Shaping a minibinder against acylphosphatase

Our target is acylphosphatase, a small enzyme that hydrolyses acyl phosphates. The site is built around two loops and a neighbouring helix, where hydrophobic side chains sit among charged ones.

The target sequence is: MEASPSLCHCRARVYGLVQGVFYRASTQEKATQLGVAGWVRNCADGSVELEAFGTTTKVEELLAWCRRGPELARVDRVDIEWLPPPQHPDEWRQWNPFRVVR

The 75-residue binder starts as: MSQEEREARGAELRAQMLAMKAEGKLTPENVNRFLEEHGRAGLAILIRNATFEELKRVLPQFSEEELREIIDKGN

Modelled complex:
């Protein structure tokens, strides 16, 4: 099973008690460990929004973590929008490494 | 850990922090021990339950600017 890994791109919105619990910082750490590029920010409605780029396997691992979150988070729902896959990692160079934005 | 267990965990840590405050034991030594034991969960509890002046007192190794950055990171 030596096929090239597929690339993917998504946006996600995380609802629950997810601000004030280091959700963004913990997401950045997890994404960096996985080699997933992108960003995460707090939204005015109390939710957290993120965009992720990477291999399909690693992005799915990040999203699985997002459904749980850091220790004190309560994640009620994660809405995921799958976007057209990028052809090359160069398309997300500005978001590597994964960062917290305002 | 279940959602219920995570909520109970948060309540327990908050209770420990508030007890420390009430007993006059919100000191640099005790706070740093609490953070070493509980990591980011402890830091989140501290930030949410201490005033900025208390944070300056118990974390004297950080400047006001550094404390504001830590608080923002936790949000």
């Amino acid at each position: 099973m030596e096929a090239s890994p597929s690339l993917c791109h998504c946006r996600a919105r995380v609802y629950g008690l997810v601000q004030g619990v280091f959700y963004r910082a913990s997401t950045q750490e997890k994404a960096t460990q996985l080699g997933v590029a992108g960003w995460v920010r707090n939204c005015a409605d109390g939710s957290v929004e993120l965009e992720a780029f990477g291999t399909t396997t690693k992005v799915e691992e990040l999203l699985a973590w997002c459904r749980r979150g850091p220790e004190l988070a309560r994640v009620d729902r994660v809405d995921i929008e799958w976007l057209p896959p990028p052809q090359h990692p160069d398309e997300w160079r500005q978001w590597n490494p994964f960062r917290v934005v305002r | 850990m279940s959602q219920e267990e995570r909520e109970a965990r948060g309540a327990e840590l908050r209770a420990q922090m508030l007890a420390m405050k009430a007993e006059g034991k919100l000191t640099p030594e005790n706070v740093n021990r609490f953070l070493e034991e509980h990591g980011r969960a402890g830091l989140a509890i501290l930030i949410r339950n201490a005033t900025f002046e208390e944070l300056k007192r118990v974390l004297p190794q950080f400047s006001e600017e550094e404390l504001r950055e830590i608080i923002d990171k936790g949000n």

Nothing here is measured in an experiment: the structures and the effects on binding are all computed predictions. Each design makes one mutation in the parent, meaning the best binder so far.

Q: Arg40, in the binder's third helix, rests against target Phe22, hydrogen-bonds to Ser26 and forms a salt bridge with Glu29. Could you tell me whether R40L improves the predicted affinity?

A: No, predicted affinity drops sharply. The variant cannot be placed on the target with confidence, so its contacts are unknown. Leucine can make neither of arginine's polar interactions, which is a plausible cause.

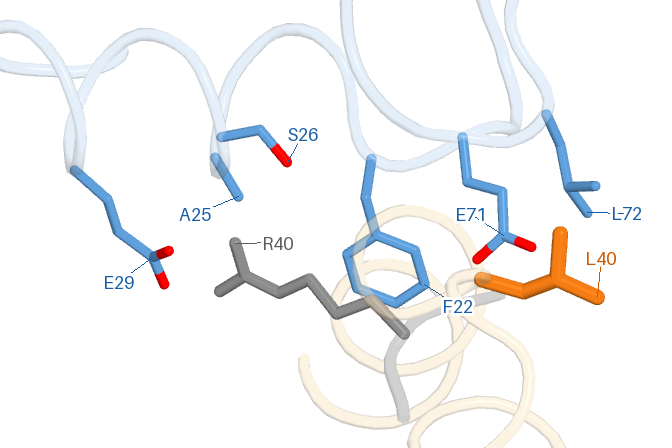
R40L, laid onto the parent's pose near target Phe22, Ser26 and Glu29, with the old side chain gray, the new one orange and target residues blue. These views use one predicted model apiece and draw its polar contacts as dashes; the text counts only contacts that most of the models share.

Q: Arg6, in the binder's first helix, hydrogen-bonds to the target backbone at Arg68 through Glu71 and at Ala73, though it lies near Arg68's positive charge. Suppose R6Q were present. Would we expect a poorer binder?

A: Yes, a poorer one is predicted. Gln6 keeps only the bond to Ala73. Arginine's reach and spread of hydrogen-bond donors probably suit this loop in a way that a shorter amide cannot.

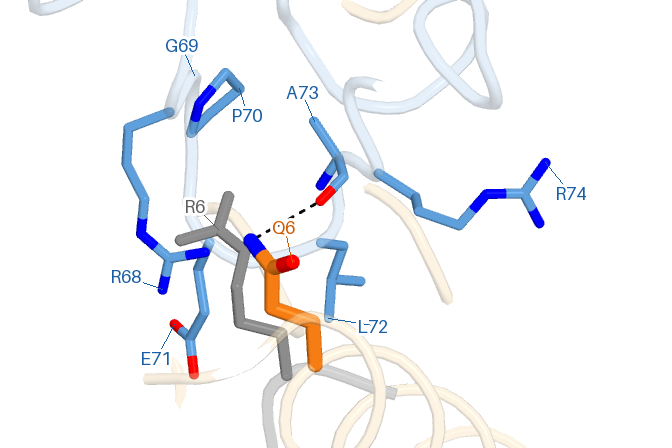
R6Q beside the target stretch from Arg68 to Arg74.

Q: Binder Leu43, in the third helix, leans on target Phe22. Would L43F be a step backward?

A: No, the prediction is more like standing still, and we keep leucine. Phe43 touches the same ring, so the larger side chain seems to do much the same job.

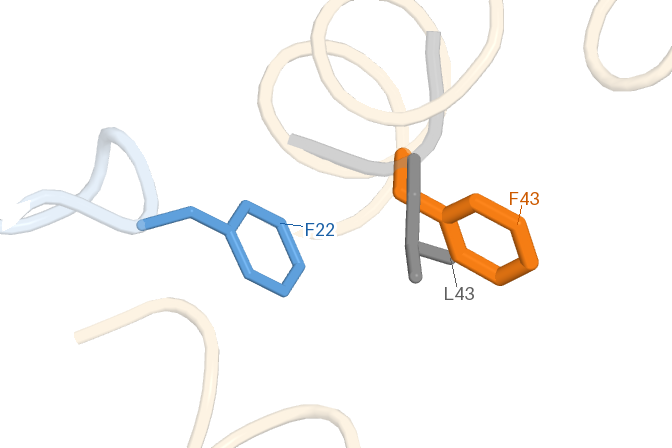
L43F next to target Phe22.

Q: Asp72, in the binder's fifth helix, has a backbone hydrogen bond to target Arg24 and a salt bridge with Arg102. Does D72Q improve the computed affinity?

A: No, computed affinity drops. The backbone bond survives, and binder Arg6 gains a contact with target Arg68, but the salt bridge is gone. A neutral amide is likely a weaker partner for this positively charged patch.

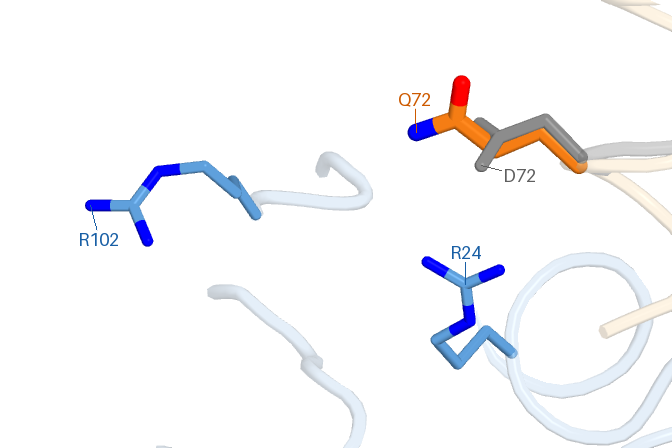
D72Q with target Arg24 and Arg102.

Q: Next door, binder Lys73 lies against target Phe22 and Ala25. Suppose we make K73V. Would the modelled binding be poorer?

A: No, it is predicted to be about as good as before, and the parent stays. Val73 reaches Phe22 but not Ala25, suggesting that neither the Ala25 contact nor lysine's charge is essential.

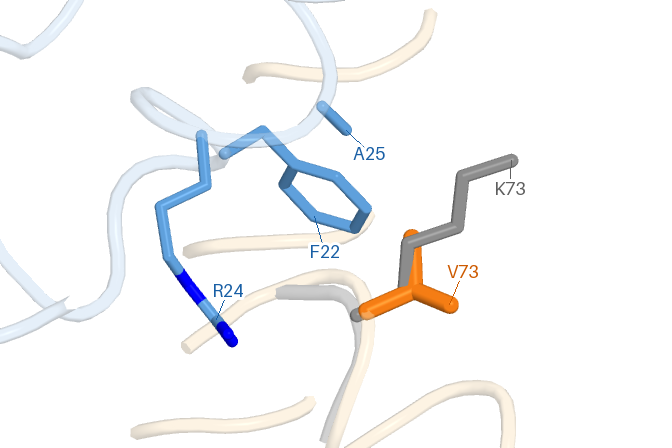
K73V near target Phe22, Arg24 and Ala25.

Q: Gly74, at the end of the binder's fifth helix, makes backbone-to-backbone hydrogen bonds with target Val21 and Phe22. Would G74A be a step backward?

A: No, it is a predicted step forward, and this design becomes the parent. Ala74 keeps those bonds and adds packing against Phe22. Elsewhere, the backbone of binder Met1 bonds to target Arg68, while binder Ile47 loses touch with Phe22. The new methyl group probably fills space beside the ring, and alanine may also steady the helix.

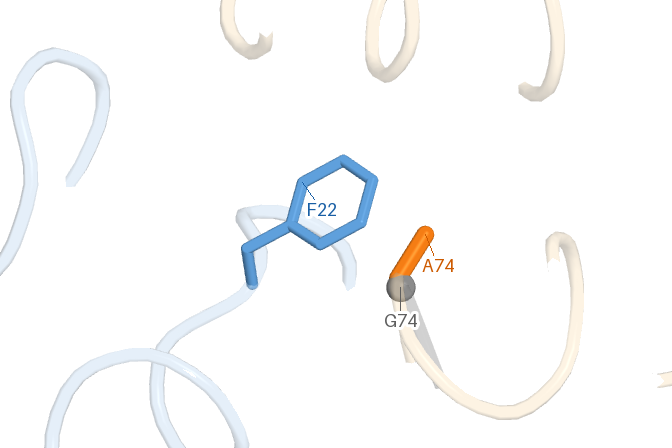
G74A beside target Phe22.

Q: In this parent, binder Lys73 still touches target Phe22 and Ala25. Can you tell me whether K73F improves the predicted affinity?

A: No, predicted affinity falls. Phe73 touches both residues, so the local contacts do not explain the result. Farther away, binder Arg6 loses its bond to the backbone of target Ala73, which may mean that the bulky ring shifts the fit.

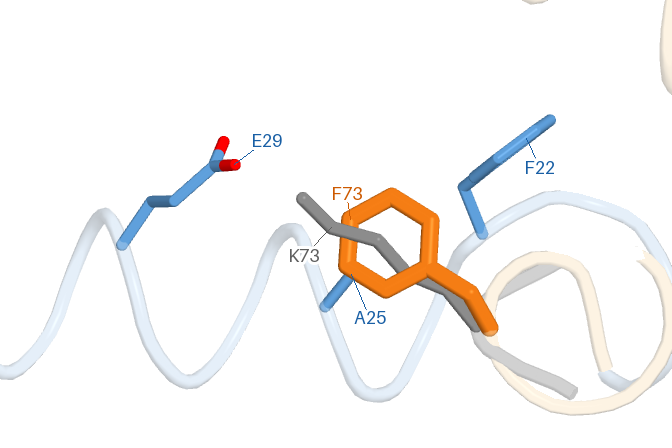
K73F near target Phe22, Ala25 and Glu29.

Q: Gln3, in the binder's first helix, sits against target Arg74. Suppose Q3E were present. Would we expect a poorer binder?

A: Yes, it is computed to be poorer. Glu3 still touches Arg74 but forms no salt bridge with it, and its negative charge lies close to target Asp76. Repulsion is the likely cost, so check all the neighbours before adding a charge.

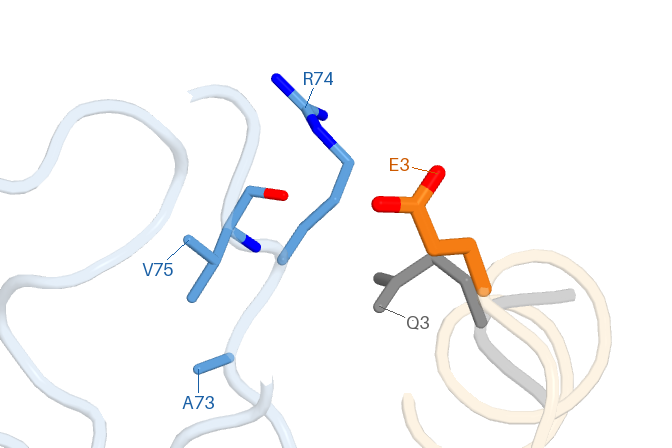
Q3E with target Ala73, Arg74 and Val75.

Q: Binder Arg40 now touches target Phe22 and pairs with Glu29, without the earlier bond to Ser26. Would R40L be a step backward in this parent?

A: Yes, predicted binding worsens. Leu40 keeps the Phe22 contact but gives up the salt bridge. Binder Met1 also loses its bond to target Arg68, and binder Lys73 parts from target Ala25. Hydrophobic contact alone apparently cannot replace the charge pair.

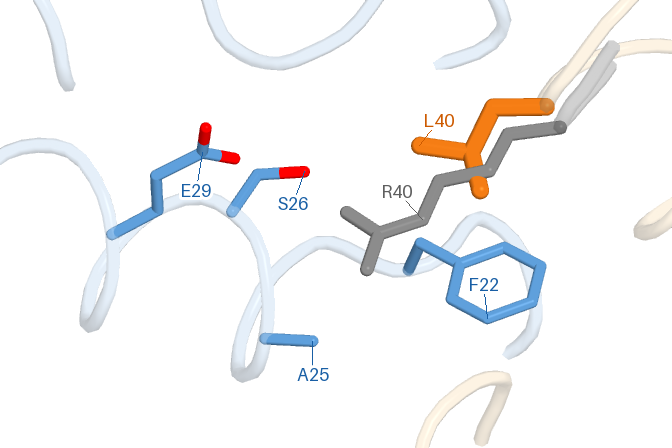
R40L among target Phe22, Ala25, Ser26 and Glu29.

Q: Arg48, in the binder's third helix, hydrogen-bonds to the backbone of target Gly20. Would you say that R48Q improves the modelled affinity?

A: Yes, modelled affinity improves, and the parent now carries G74A/R48Q. Gln48 also bonds to Gly20, so the contacts leave the gain unexplained. Perhaps a shorter, neutral side chain is easier to hold in place near this arginine-rich surface.

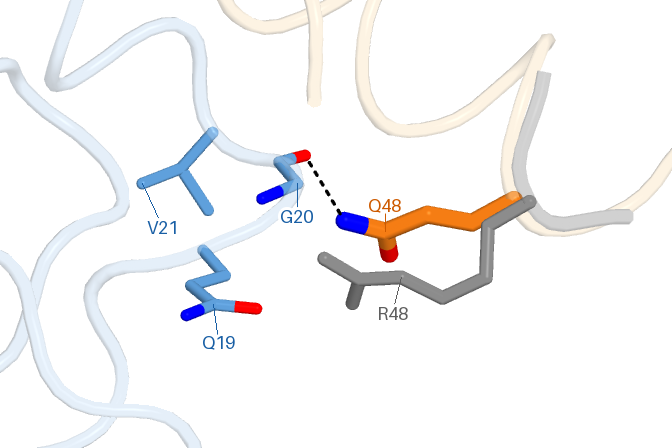
R48Q beside target Gln19, Gly20 and Val21.

Q: Arg9, in the binder's first helix, lies along target Glu71 and forms a salt bridge with it. Suppose we introduce R9T. Would the predicted binding be poorer?

A: Yes, the prediction is poorer. Thr9 only grazes Glu71, and probably lacks both the length and the charge to engage it.

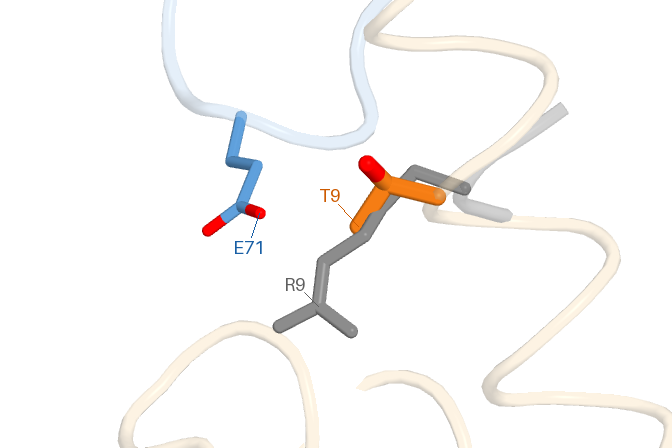
R9T with target Glu71.

Q: Binder Leu43 still rests on target Phe22. Would L43Y set us back?

A: No, predicted binding stands about still, and leucine stays. Tyr43 contacts Phe22, as phenylalanine does at this position. An aromatic ring seems to offer no advantage here, with or without a hydroxyl.

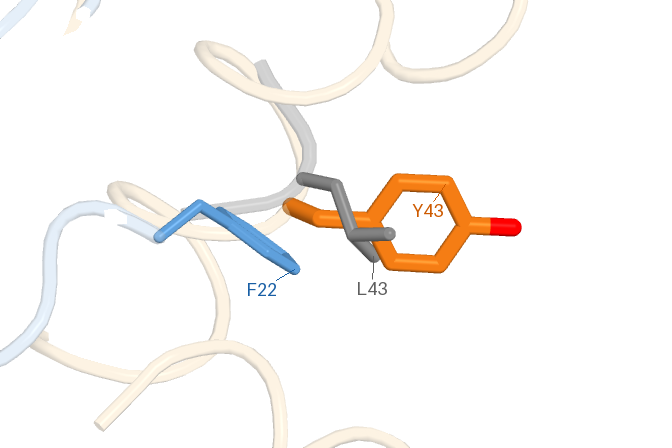
L43Y next to target Phe22.

Q: Ala41, in the binder's third helix, nestles against target Glu71 and Leu72. Does A41G improve the computed affinity?

A: No, computed affinity drops. Gly41 scarcely reaches either residue. Removing the methyl group likely loosens the packing, and glycine's flexibility may also unsettle the helix.

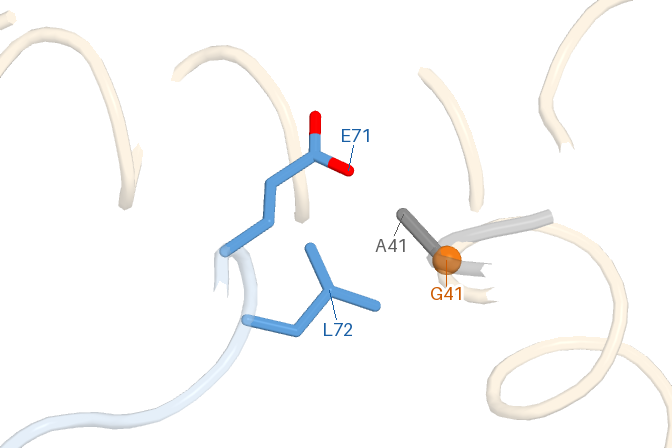
A41G beside target Glu71 and Leu72.

Q: Binder Asp72 still bonds through its backbone to target Arg24 and pairs with Arg102. Suppose D72E were present. Would we expect a poorer binder?

A: No, it is modelled as about equally good, so aspartate stays. Glu72 keeps the backbone bond and moves its salt bridge to Arg24. Set beside D72Q, this suggests that the negative charge matters more than which arginine it meets.

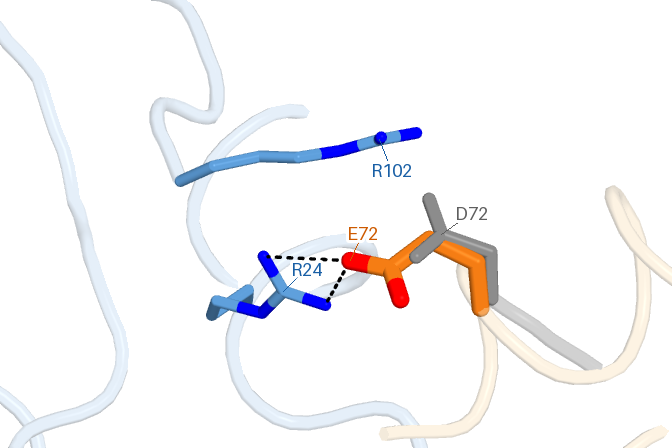
D72E with target Arg24 and Arg102.

Q: Return to binder Arg40, with its contact on target Phe22 and its salt bridge to Glu29. Would R40Y be a step backward?

A: Yes, predicted binding worsens greatly. Tyr40 touches both residues and even hydrogen-bonds to Glu29. Like leucine, however, it has no positive charge, which again points to the salt bridge, although the contacts do not fully account for so large a loss.

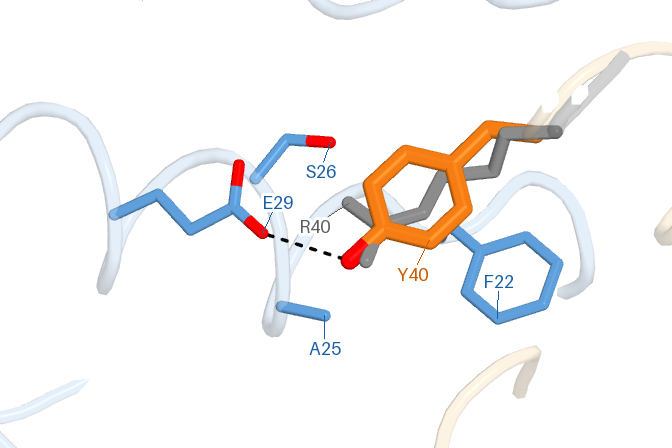
R40Y among target Phe22, Ala25, Ser26 and Glu29.

Q: Binder Ala74 bonds to the backbone of target Val21 and Phe22 and fits against Phe22. Could you tell me whether A74W improves the predicted affinity?

A: No, predicted affinity is steady, and we keep alanine. Trp74 retains those interactions and adds packing and hydrogen bonding with target Gly20, while binder Lys73 loses target Ala25. The cost of accommodating so large a ring may offset the extra contacts.

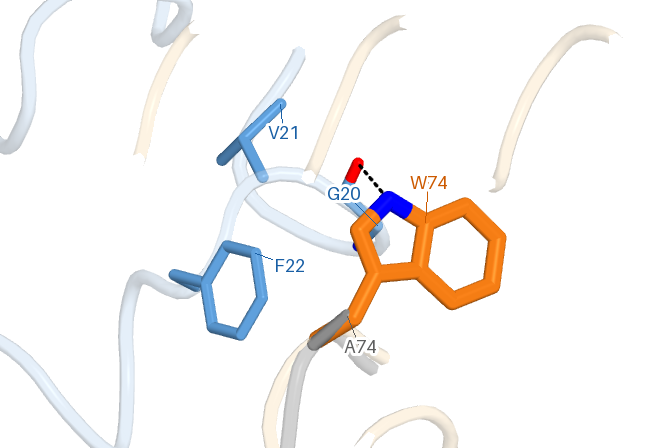
A74W beside target Gly20, Val21 and Phe22.

The best design overall is G74A/R48Q. It is predicted to bind far better than the starting design, and its interface is modelled with confidence.

Its sequence is: MSQEEREARGAELRAQMLAMKAEGKLTPENVNRFLEEHGRAGLAILIQNATFEELKRVLPQFSEEELREIIDKAN

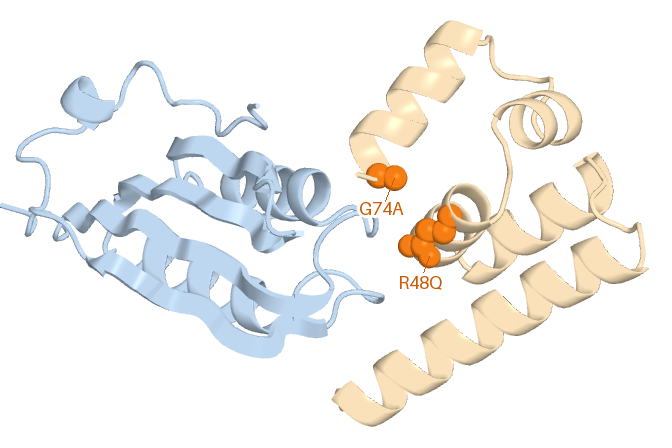
The whole final complex, with the target pale blue, the binder pale orange and the side chains changed by G74A/R48Q as orange spheres.

So what does this target want? The predictions favor a binder that surrounds target Phe22 using positions 40, 43, 44, 73 and 74, and covers target Leu72 with its own Ala41 and Ile45. Alanine does better than glycine at both 41 and 74, and tryptophan at 74 brings no further gain. Leucine, phenylalanine and tyrosine serve about equally at 43, while 73 accepts lysine or valine.

Around that core, the predictions favor matched charges: binder Arg40 for target Glu29, binder Arg9 for target Glu71, and an acid at binder position 72 for target Arg102 or Arg24. They also favor hydrogen bonds to the backbone of the target's loops, supplied by the binder's Arg6, its main chain at 74 and 75, and glutamine in preference to arginine at 48.

The binder changes they disfavor are neutral replacements at 6, 9, 40 and 72, phenylalanine at 73, and glutamate at 3, where it approaches target Asp76.